# Mutants of an antibody Fv modelled against a DUF4180 protein

The starting design was an antibody Fv whose six CDR loops lay against a helix and adjoining loops of its target, a DUF4180 domain-containing protein from Alphaproteobacteria. All structures and binding effects described here were computed, not measured.

Target sequence: MKVVELPKSGPLLSTEADAIDVIGSLYGEDADWIAIPVERMASDVWQLKTRLAGLFVQKLLNYRLHPAFIGDLSAEIAASDALRDYVRECNRRRDVLFVPTRAELDALL

Starting design: VH: QVQLVESGGGLVKPGGSLRLSCVSSGFKSHYYITSWVRQAPGGGLEWVANISDLIDATYYVDSVKGRFTSSRDNTKNSLFLQLNSLRAEDTGIYYCTRVNLEPFNWGQGTLVTVSS VL: DVVLTQSPLSLPVILGQPASISCRSSQSLVARLGFTLLNWFQQRPGQSPRRLIYKVSDRDSGVPERFSGSGSGTDFTLEISRVEAEDVGIYYCMQGTKHPFTFGQGTKVEIK

Backbone model:
């Protein structure tokens, strides 16, 4: 398993076009996981009715790149049963992970 | 129209310093790998430094580690390479490149000559 | 580091005839993302290099169909189906799978 991690600051990610840009810039990293701080995602990604999270994640998975979202989404999960269920199912399948810290990600891989 | 323009090359004595610049324009993606590639007299190509916008990381070839330092200003689409402790074997044309999988562009190059 | 070895290093060619350049890698160039990140560059006299081929066989925009790439794993080939005068120059293979990116030694293509 090779993990690359994004800085907490930088342009926000939300769309399939953003996912394509991410994939194209990993040239030379030879990674199969990308650790994304939750604050790097635009906030409306976590509103699942926008379909942004699903489309972004599926584009990465189509290229065999697995996202791990790092940080605290407890407020968003408390406000949305759909997000809670999505996070639970991703963590059960382990091809997409939601974890509080990078250290916890490393323990799972 | 995509452009990369290098500058800052010149003649310098061994042990001297130069600062190279690369200004880019017309690129549409938000993230690139931006690199310095040098070409020695006689033709060989060598990647010198790679700068990943996405992960904010810089990679150097071993022969220049500790002597060359890259920096960038993404708001001005500018990349810089500080060349310190220059040696005769650093002589060559220094190209700036940018890539995001499909687009792969080269500048025209800037000549660095290290000679007594 | 990944070492790329080109063969031949000098390639005299006849106009209108095919030409072929080999590149061998010291290790597999298949990335975890499933791409094989082997590129071919052309450098005409007095010019900057330009990319011809990426991902083994995909032609870059504006590259003539007479250029084709093939191969897998560690062994790769660039073919020119019918050489034209403008094809004179040095051709390099290059890998982008692992840092540091590395080039082959180059193959000088000359008419005759």
């Amino acid at each position: 398993m090779k993990v690359v991690e994004l800085p907490k600051s930088g342009p926000l990610l939300s769309t399939e076009a953003d996912a394509i840009d991410v994939i194209g810039s990993l040239y030379g990293e030879d990674a199969d996981w990308i650790a994304i701080p939750v604050e790097r995602m635009a906030s409306d990604v976590w509103q699942l009715k926008t379909r942004l999270a699903g489309l972004f994640v599926q584009k990465l998975l189509n290229y065999r790149l697995h996202p791990a979202f790092i940080g605290d989404l407890s407020a968003e999960i408390a406000a949305s049963d759909a997000l809670r269920d999505y996070v639970r199912e991703c963590n059960r399948r382990r091809d997409v992970l939601f974890v509080p810290t990078r250290a916890e990600l490393d323990a799972l891989l | 129209q995509v452009q990369l323009v290098e500058s800052g090359g010149g003649l310098v004595k061994p042990g001297g310093s130069l600062r190279l610049s690369c200004v880019s324009s017309g690129f549409k993606s938000h993230y690139y790998i931006t690199s310095w590639v040098r070409q020695a007299p006689g033709g060989g190509l060598e990647w010198v430094a790679n700068i990943s916008d996405l992960i904010d990381a810089t990679y150097y070839v071993d022969s220049v580690k500790g002597r060359f330092t890259s920096s960038r200003d993404n708001t001005k689409n500018s990349l810089f390479l500080q060349l310190n402790s220059l040696r005769a074997e650093d002589t060559g044309i220094y190209y700036c490149t940018r890539v995001n999988l499909e687009p792969f562009n080269w500048g025209q190059g800037t000549l660095v000559t290290v000679s007594s | 580091d990944v070492v790329l070895t080109q063969s031949p290093l000098s390639l005299p060619v006849i106009l209108g005839q095919p030409a072929s350049i080999s590149c061998r890698s010291s290790q597999s160039l298949v990335a975890r993302l499933g791409f094989t990140l082997l590129n071919w560059f052309q450098q005409r006299p007095g010019q900057s290099p330009r990319r011809l081929i990426y991902k083994v066989s995909d032609r870059d925009s504006g590259v003539p169909e007479r250029f084709s790439g093939s191969g897998s794993g560690t062994d790769f080939t660039l073919e020119i189906s019918r050489v034209e005068a403008e094809d004179v120059g040095i051709y390099y293979c290059m890998q982008g799978t692992k840092h540091p990116f590395t080039f082959g030694q180059g193959t000088k293509v000359e008419i005759k």

Residues are numbered sequentially along each chain, without an antibody numbering scheme. The heavy chain covered the target helix around D21–L26, the light chain reached target D30–D32 and Y63–L65, and both met over the target's Y27–E29 loop. Each mutant was made from, and compared with, the best design so far, called the parent.

## 1. Heavy L54A + light G96N

Heavy L54, in CDR-H2, nestled among target L6, V22, S25 and L26. Light G96, in CDR-L3, formed a backbone hydrogen bond with target G28. As far as predicted binding went, the pair was strongly detrimental. The mutant could not be placed reliably. Alanine probably left the hydrophobic patch underfilled, although the two effects could not be separated.

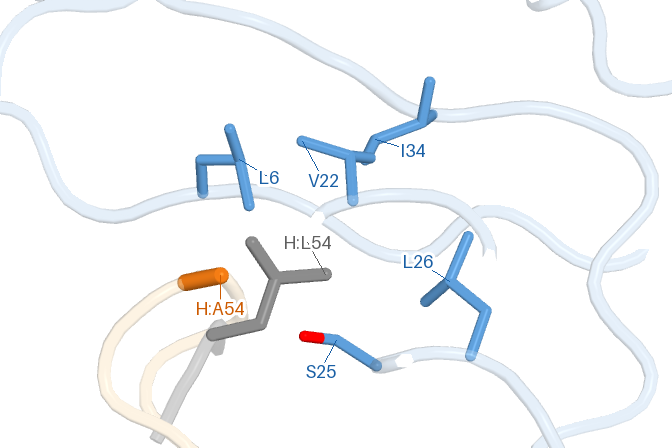
Heavy L54A near target L6, V22, S25 and L26, with the old side chain gray, the new one orange and target residues blue. In every panel, a dashed line is a polar contact in that particular model; the text counts only contacts that most of the models share.

## 2. Heavy Y59E + light R32G

Heavy Y59 lay against target E29 and hydrogen-bonded to it. Light R32, in CDR-L1, contacted target K2 and D30–D32, forming a salt bridge with D32. The mutations appeared to impair modelled binding. No dependable pose emerged, but glutamate may have repelled target E29, and glycine could not supply the salt bridge.

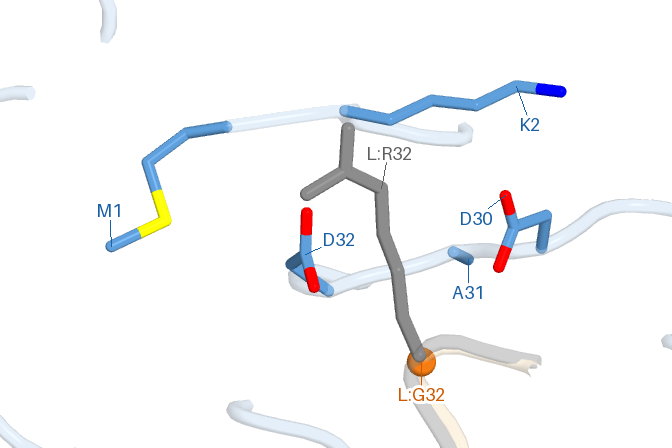
Light R32G beside target K2, D30, A31 and D32.

## 3. Light G96K + F101G

Light G96 bonded to the backbone of target G28, while light F101 rested on target Y27 and G28. Predicted affinity following these mutations turned out much lower. The binding geometry was uncertain. Removing the aromatic ring may have uncovered the target loop, and lysine may have crowded it.

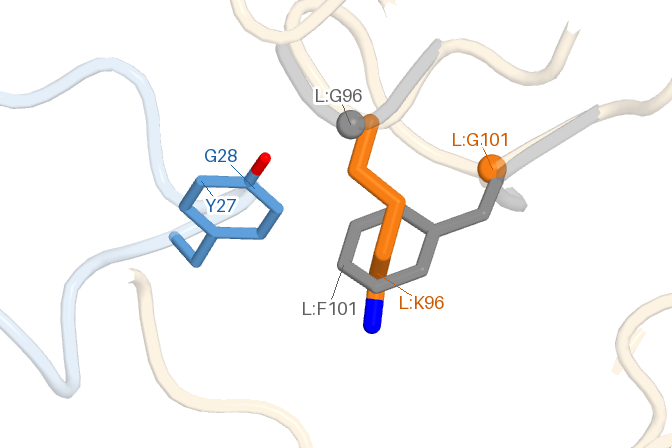
Light G96K + F101G laid onto the parent's pose, with target Y27 and G28.

## 4. Heavy S52D + light L37M

Heavy S52 only grazed target S25 and E29, and light L37 leaned on target Y27. In silico, the pair lowered affinity sharply. With no trustworthy pose, the cause remained open, though a new carboxylate near target E29 was a plausible liability.

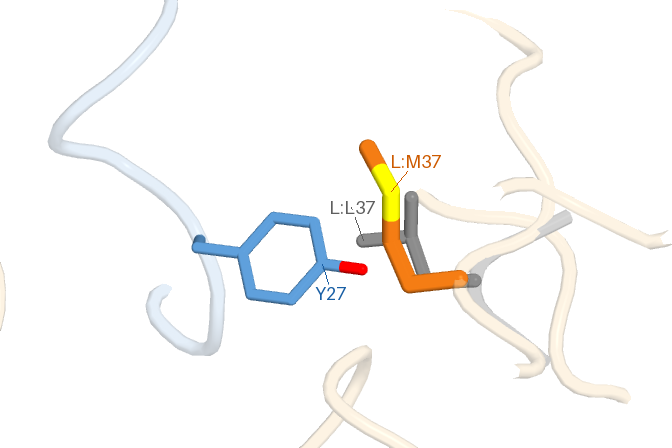
Light L37M laid onto the parent's pose beside target Y27.

## 5. Heavy Y59H + light R32D

Heavy Y59 hydrogen-bonded to target E29, and light R32 paired with target D32. For predicted binding, the combination was detrimental. Histidine kept the bond to target E29 but lost the packing, while the new aspartate sat close to target D30, suggesting repulsion. Hydrogen bonds from heavy N100 to target D21 and from light N39 to target Y27 also disappeared.

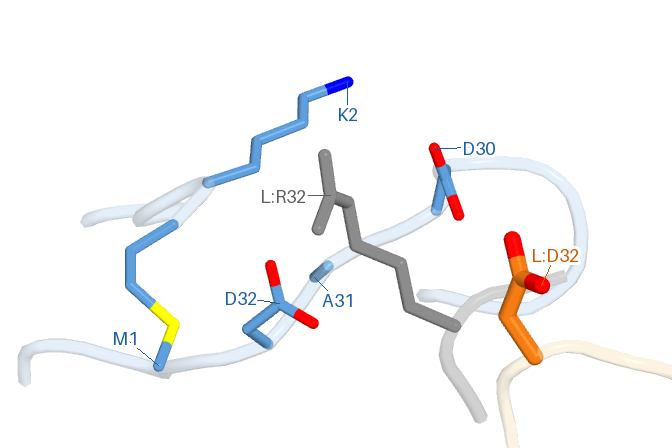
Light R32D near target D30, A31 and D32.

## 6. Heavy H30K + light G96N

Heavy H30, in CDR-H1, made only glancing contact with target D21, and light G96 held the backbone of target G28. These mutations appeared to improve binding in the model, and the mutant became the parent.

The lysine formed a salt bridge with target D18 and a hydrogen bond to the backbone of target L12, while its own backbone bonded to target D21. Light N96 preserved the bond to target G28, and heavy L101 gained contact with target I23 and Y63, although heavy N100 and light N39 lost their hydrogen bonds. A positive charge reaching the acidic end of the helix was a likely contributor.

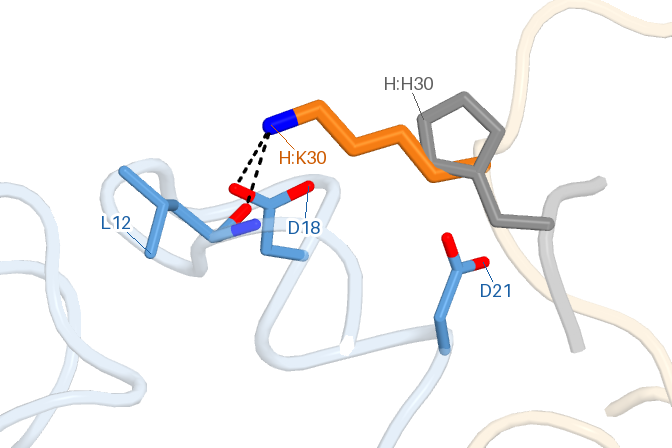
Heavy H30K with target L12, D18 and D21.

## 7. Heavy E102I + light F35W

Heavy E102, in CDR-H3, brushed target I20, and light F35 lay against target Y63. Computed affinity after the two mutations came out lower. The isoleucine made no lasting contact. Tryptophan spread across target I23, Y27 and Y63, but heavy L101 lost its hold on target I23 and Y63, suggesting that the larger ring displaced existing packing.

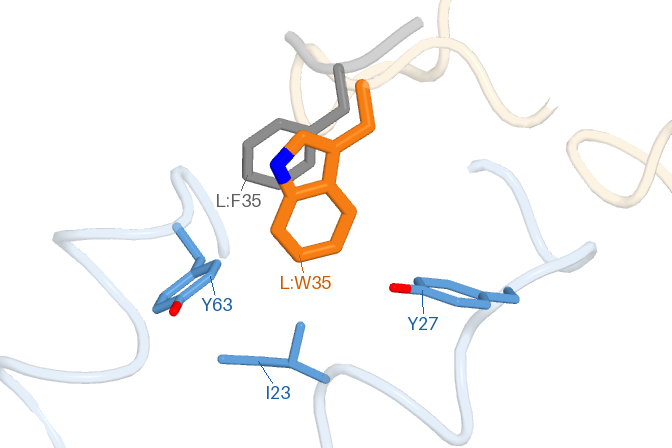
Light F35W among target I23, Y27 and Y63.

## 8. Heavy S29L + L54A

Heavy S29 hydrogen-bonded to target D21, and heavy L54 contacted target L6, V22 and S25. In silico, these mutations reduced affinity greatly. The complex could not be modelled with confidence. Losing a hydroxyl at one site and hydrophobic bulk at the other could each have contributed.

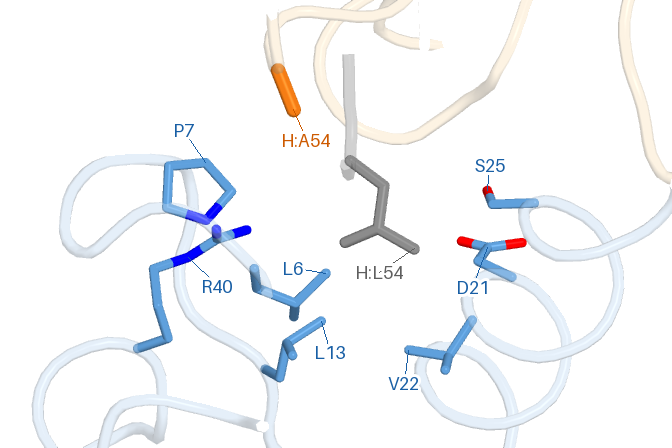
Heavy L54A laid onto the parent's pose near target L6, V22 and S25.

## 9. Heavy L54H + light T97V

Heavy L54 occupied the patch at target L6, V22 and S25, whereas light T97 only skimmed target G28–D30. Where predicted binding was concerned, the pair was highly detrimental. No reliable pose was found. A polar imidazole in the largely hydrophobic patch seemed a likelier cause than the peripheral valine.

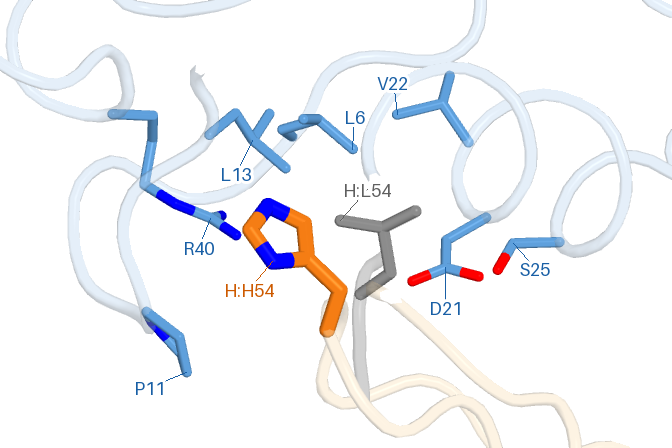
Heavy L54H laid onto the parent's pose near target L6, V22 and S25.

## 10. Heavy I33P + Y59W + light L33I + F101L

Heavy I33 touched target S25, and heavy Y59 bonded to target E29. Light L33 met target L65, and light F101 covered target Y27 and G28. The set appeared to impair modelled binding severely. The pose was uncertain and no single mutation could be blamed, though proline may have distorted CDR-H1.

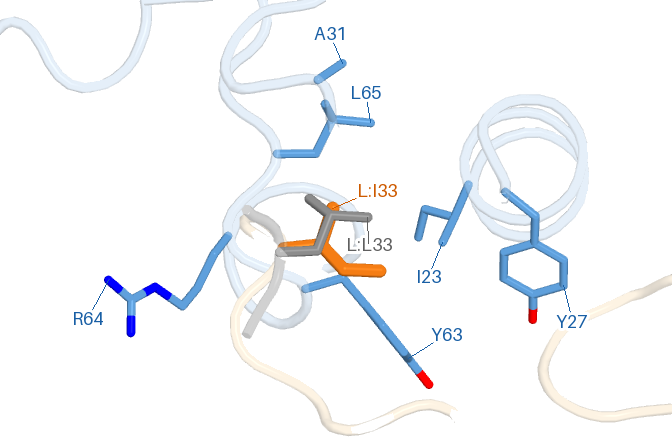
Light L33I near target Y63, R64 and L65.

## 11. Heavy S29L + light L33R

Heavy S29 hydrogen-bonded to target D21, and light L33 rested against target L65. Predicted affinity following this pair proved far lower. The arginine lay along target R64 and L65, with its backbone bonded to R64. The leucine, however, made no stable contact, and neighbouring heavy K30 lost target L12 and D18. The damage therefore probably arose in CDR-H1.

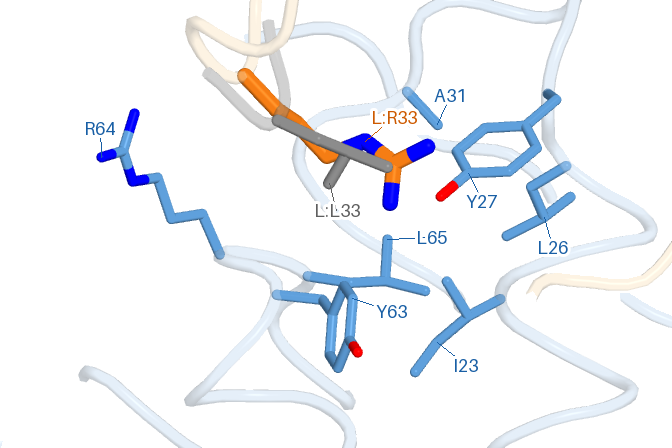
Light L33R beside target Y63, R64 and L65.

## 12. Heavy V99Q + N100G

In CDR-H3, heavy V99 had no persistent target contact, and heavy N100 now only grazed target D21. In silico, the pair raised affinity substantially, and the mutant became the parent.

The new residues made only faint contact, both with target Y27 and the glycine also with target G24. The gains lay nearby: heavy L101 settled against target G24 and formed a backbone hydrogen bond to target Y27, and heavy I33 regained contact with Y27. Glycine's small size and flexibility may have let the loop seat more closely, though neither mutation was tested alone.

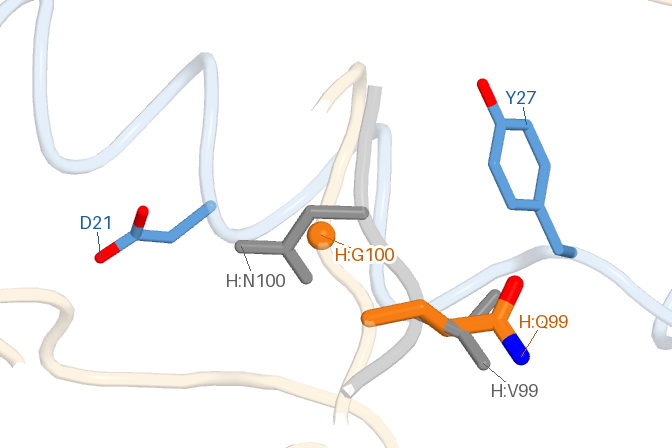
Heavy V99Q + N100G near target D21 and Y27.

## 13. Heavy D53T + light L33R + T97I + K98Q

Heavy D53 made no consistent target contact, light L33 touched target L65, and light T97 and K98 skirted the target's G28–D30 loop. As far as computed binding went, the set was beneficial, and the mutant became the parent.

Light R33 hydrogen-bonded to the backbones of target A31 and Y63, lay against target A31, D32, R64 and L65, and bonded to R64 through its own backbone. The other new residues made little or no contact. Heavy S52 gained a bond to the backbone of target S25, while light R32 lost its salt bridge with target D32 but had one with D30. The arginine's long reach and hydrogen-bond donors offered the most direct explanation, although its effect was not isolated.

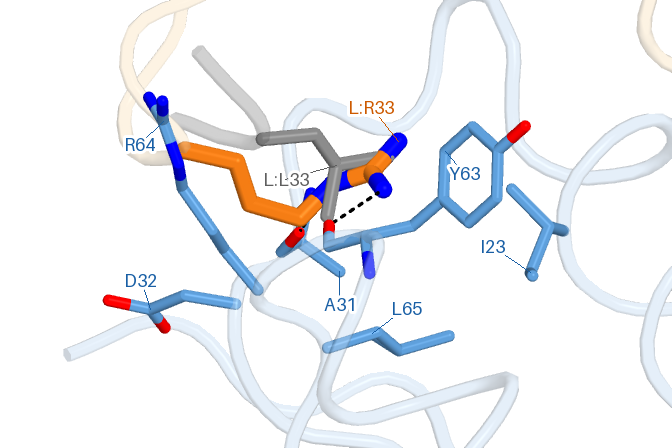
Light L33R among target A31, D32, Y63, R64 and L65.

## 14. Light R32V + N96G

Light R32 contacted target K2, D30 and D32, with a salt bridge to D30. Light N96 touched target Y27 and bonded to the backbone of target G28. The mutations appeared to weaken predicted binding. Valine still lay against target D30–D32 but lacked the charge, and glycine kept only the backbone bond. Heavy L101 also lost its contact with target I23 and its bond to target Y27. Either mutation could have been responsible.

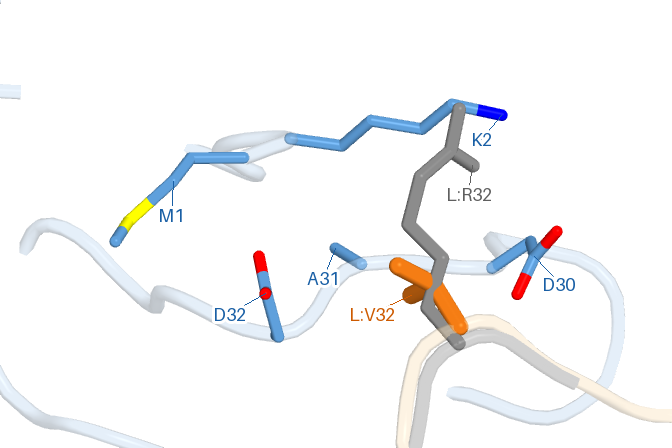
Light R32V beside target K2, D30, A31 and D32.

## 15. Heavy I55W + L101F + light R32Y + H99F

Heavy I55 contacted target V4 and E29, and heavy L101 fitted against target I20, I23, G24 and Y63. Light R32 paired with target D30, and light H99 hydrogen-bonded to target E29. Modelled affinity after these mutations was much lower. No credible pose resulted. The aromatic replacements may have crowded the interface while removing polar partners of the acidic loop.

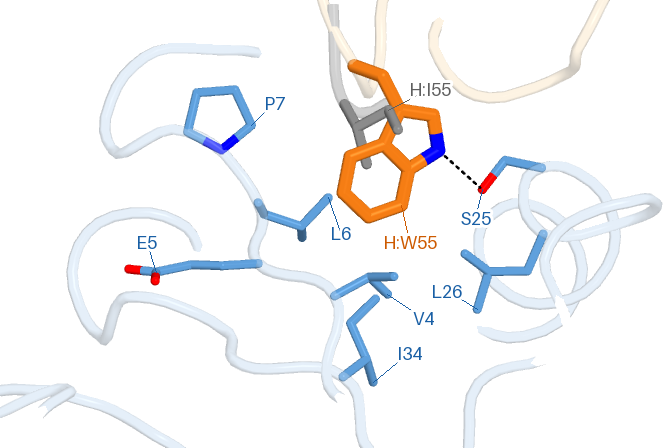
Heavy I55W near target V4, L6, L26 and I34.

## 16. Heavy Y32Q + light F101G

The backbone of heavy Y32 hydrogen-bonded to target S25, and light F101 covered target Y27 and G28. In silico, the pair lowered affinity markedly. Glutamine only brushed target D21 and S25, and glycine made no lasting contact. Heavy S52 lost its bond to target S25, and light R32 its salt bridge with target D30. Both rings may have supported the surrounding interface.

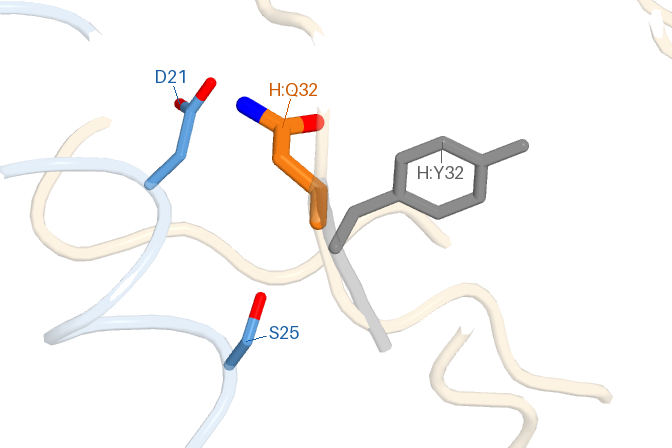
Heavy Y32Q near target D21 and S25.

## 17. Heavy D56G + Q99E + light I97V + H99Q

Heavy D56 grazed target P7, heavy Q99 grazed target G24 and Y27, and light I97 skimmed target G28–D30. Light H99 rested on target G28 and bonded to target E29. In terms of predicted binding, the set was strongly detrimental.

None of the new residues made more than faint contact, and the histidine's bond to target E29 was gone. Heavy S52 and L101 lost their hydrogen bonds to target S25 and Y27, respectively. These losses, perhaps with an added negative charge near an acidic target surface, presumably outweighed a regained salt bridge between light R32 and target D32.

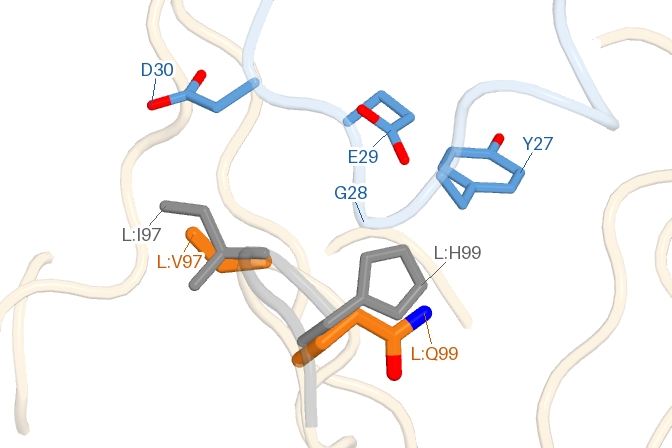
Light I97V + H99Q along target Y27, G28, E29 and D30.

## 18. Heavy L54A + light L37P

Heavy L54 sat among target L6, V22, S25 and L26, and light L37 leaned on target Y27. The pair appeared to impair computed binding. Proline still met target Y27, but alanine only skimmed target L6, P7, S25 and R40, and heavy Y32 lost its bond to target S25. An underfilled hydrophobic patch was again a likely cause.

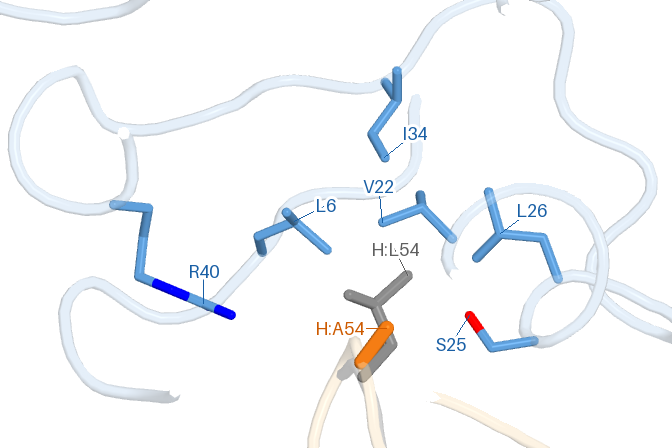
Heavy L54A near target L6, V22, S25, L26 and R40.

## Final design

Mutant 13 was the best design overall, with a confidently modelled interface and far better predicted binding than the start. It carried heavy H30K + D53T + V99Q + N100G and light L33R + G96N + T97I + K98Q.

Final sequence: VH: QVQLVESGGGLVKPGGSLRLSCVSSGFKSKYYITSWVRQAPGGGLEWVANISTLIDATYYVDSVKGRFTSSRDNTKNSLFLQLNSLRAEDTGIYYCTRQGLEPFNWGQGTLVTVSS VL: DVVLTQSPLSLPVILGQPASISCRSSQSLVARRGFTLLNWFQQRPGQSPRRLIYKVSDRDSGVPERFSGSGSGTDFTLEISRVEAEDVGIYYCMQNIQHPFTFGQGTKVEIK

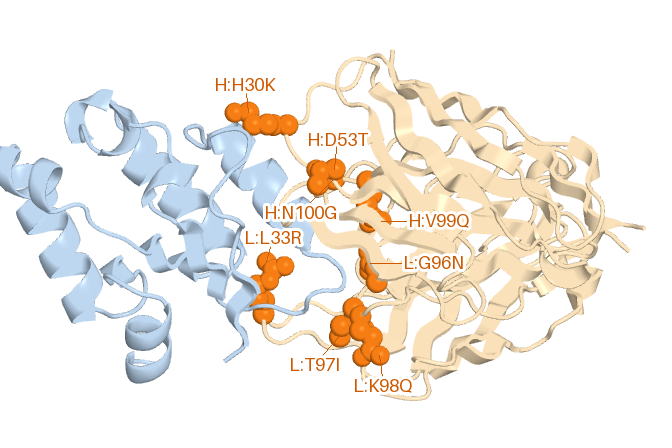
The whole final complex, with the target pale blue, the binder pale orange and side chains that differ from the start as orange spheres.

## What the predictions favored at this target

Because mutations came in groups, the preferences at individual positions were inferred. The predictions favored a hydrophobic core: leucine at heavy 54 against target L6, V22 and L26, leucine at heavy 101 against target I20, I23 and Y63, and phenylalanine at light 101 over target Y27 and G28. Glutamine and glycine at heavy 99 and 100 seemed to help seat that core.

Around it, they favored positive charges and hydrogen-bond donors: lysine at heavy 30 for target D18, arginine at light 32 for target D30 or D32, and arginine at light 33 for the backbones of target A31 and Y63. Tyrosine at heavy 59 and histidine at light 99 suited target E29, and asparagine at light 96 kept the backbone bond to target G28.

The predictions disfavored mutants that shrank heavy 54 or made it polar, removed the ring at light 101 or the charge at light 32, put leucine at heavy 29, added acidic residues near target E29 and D30, or brought larger aromatic rings to sites that were already filled.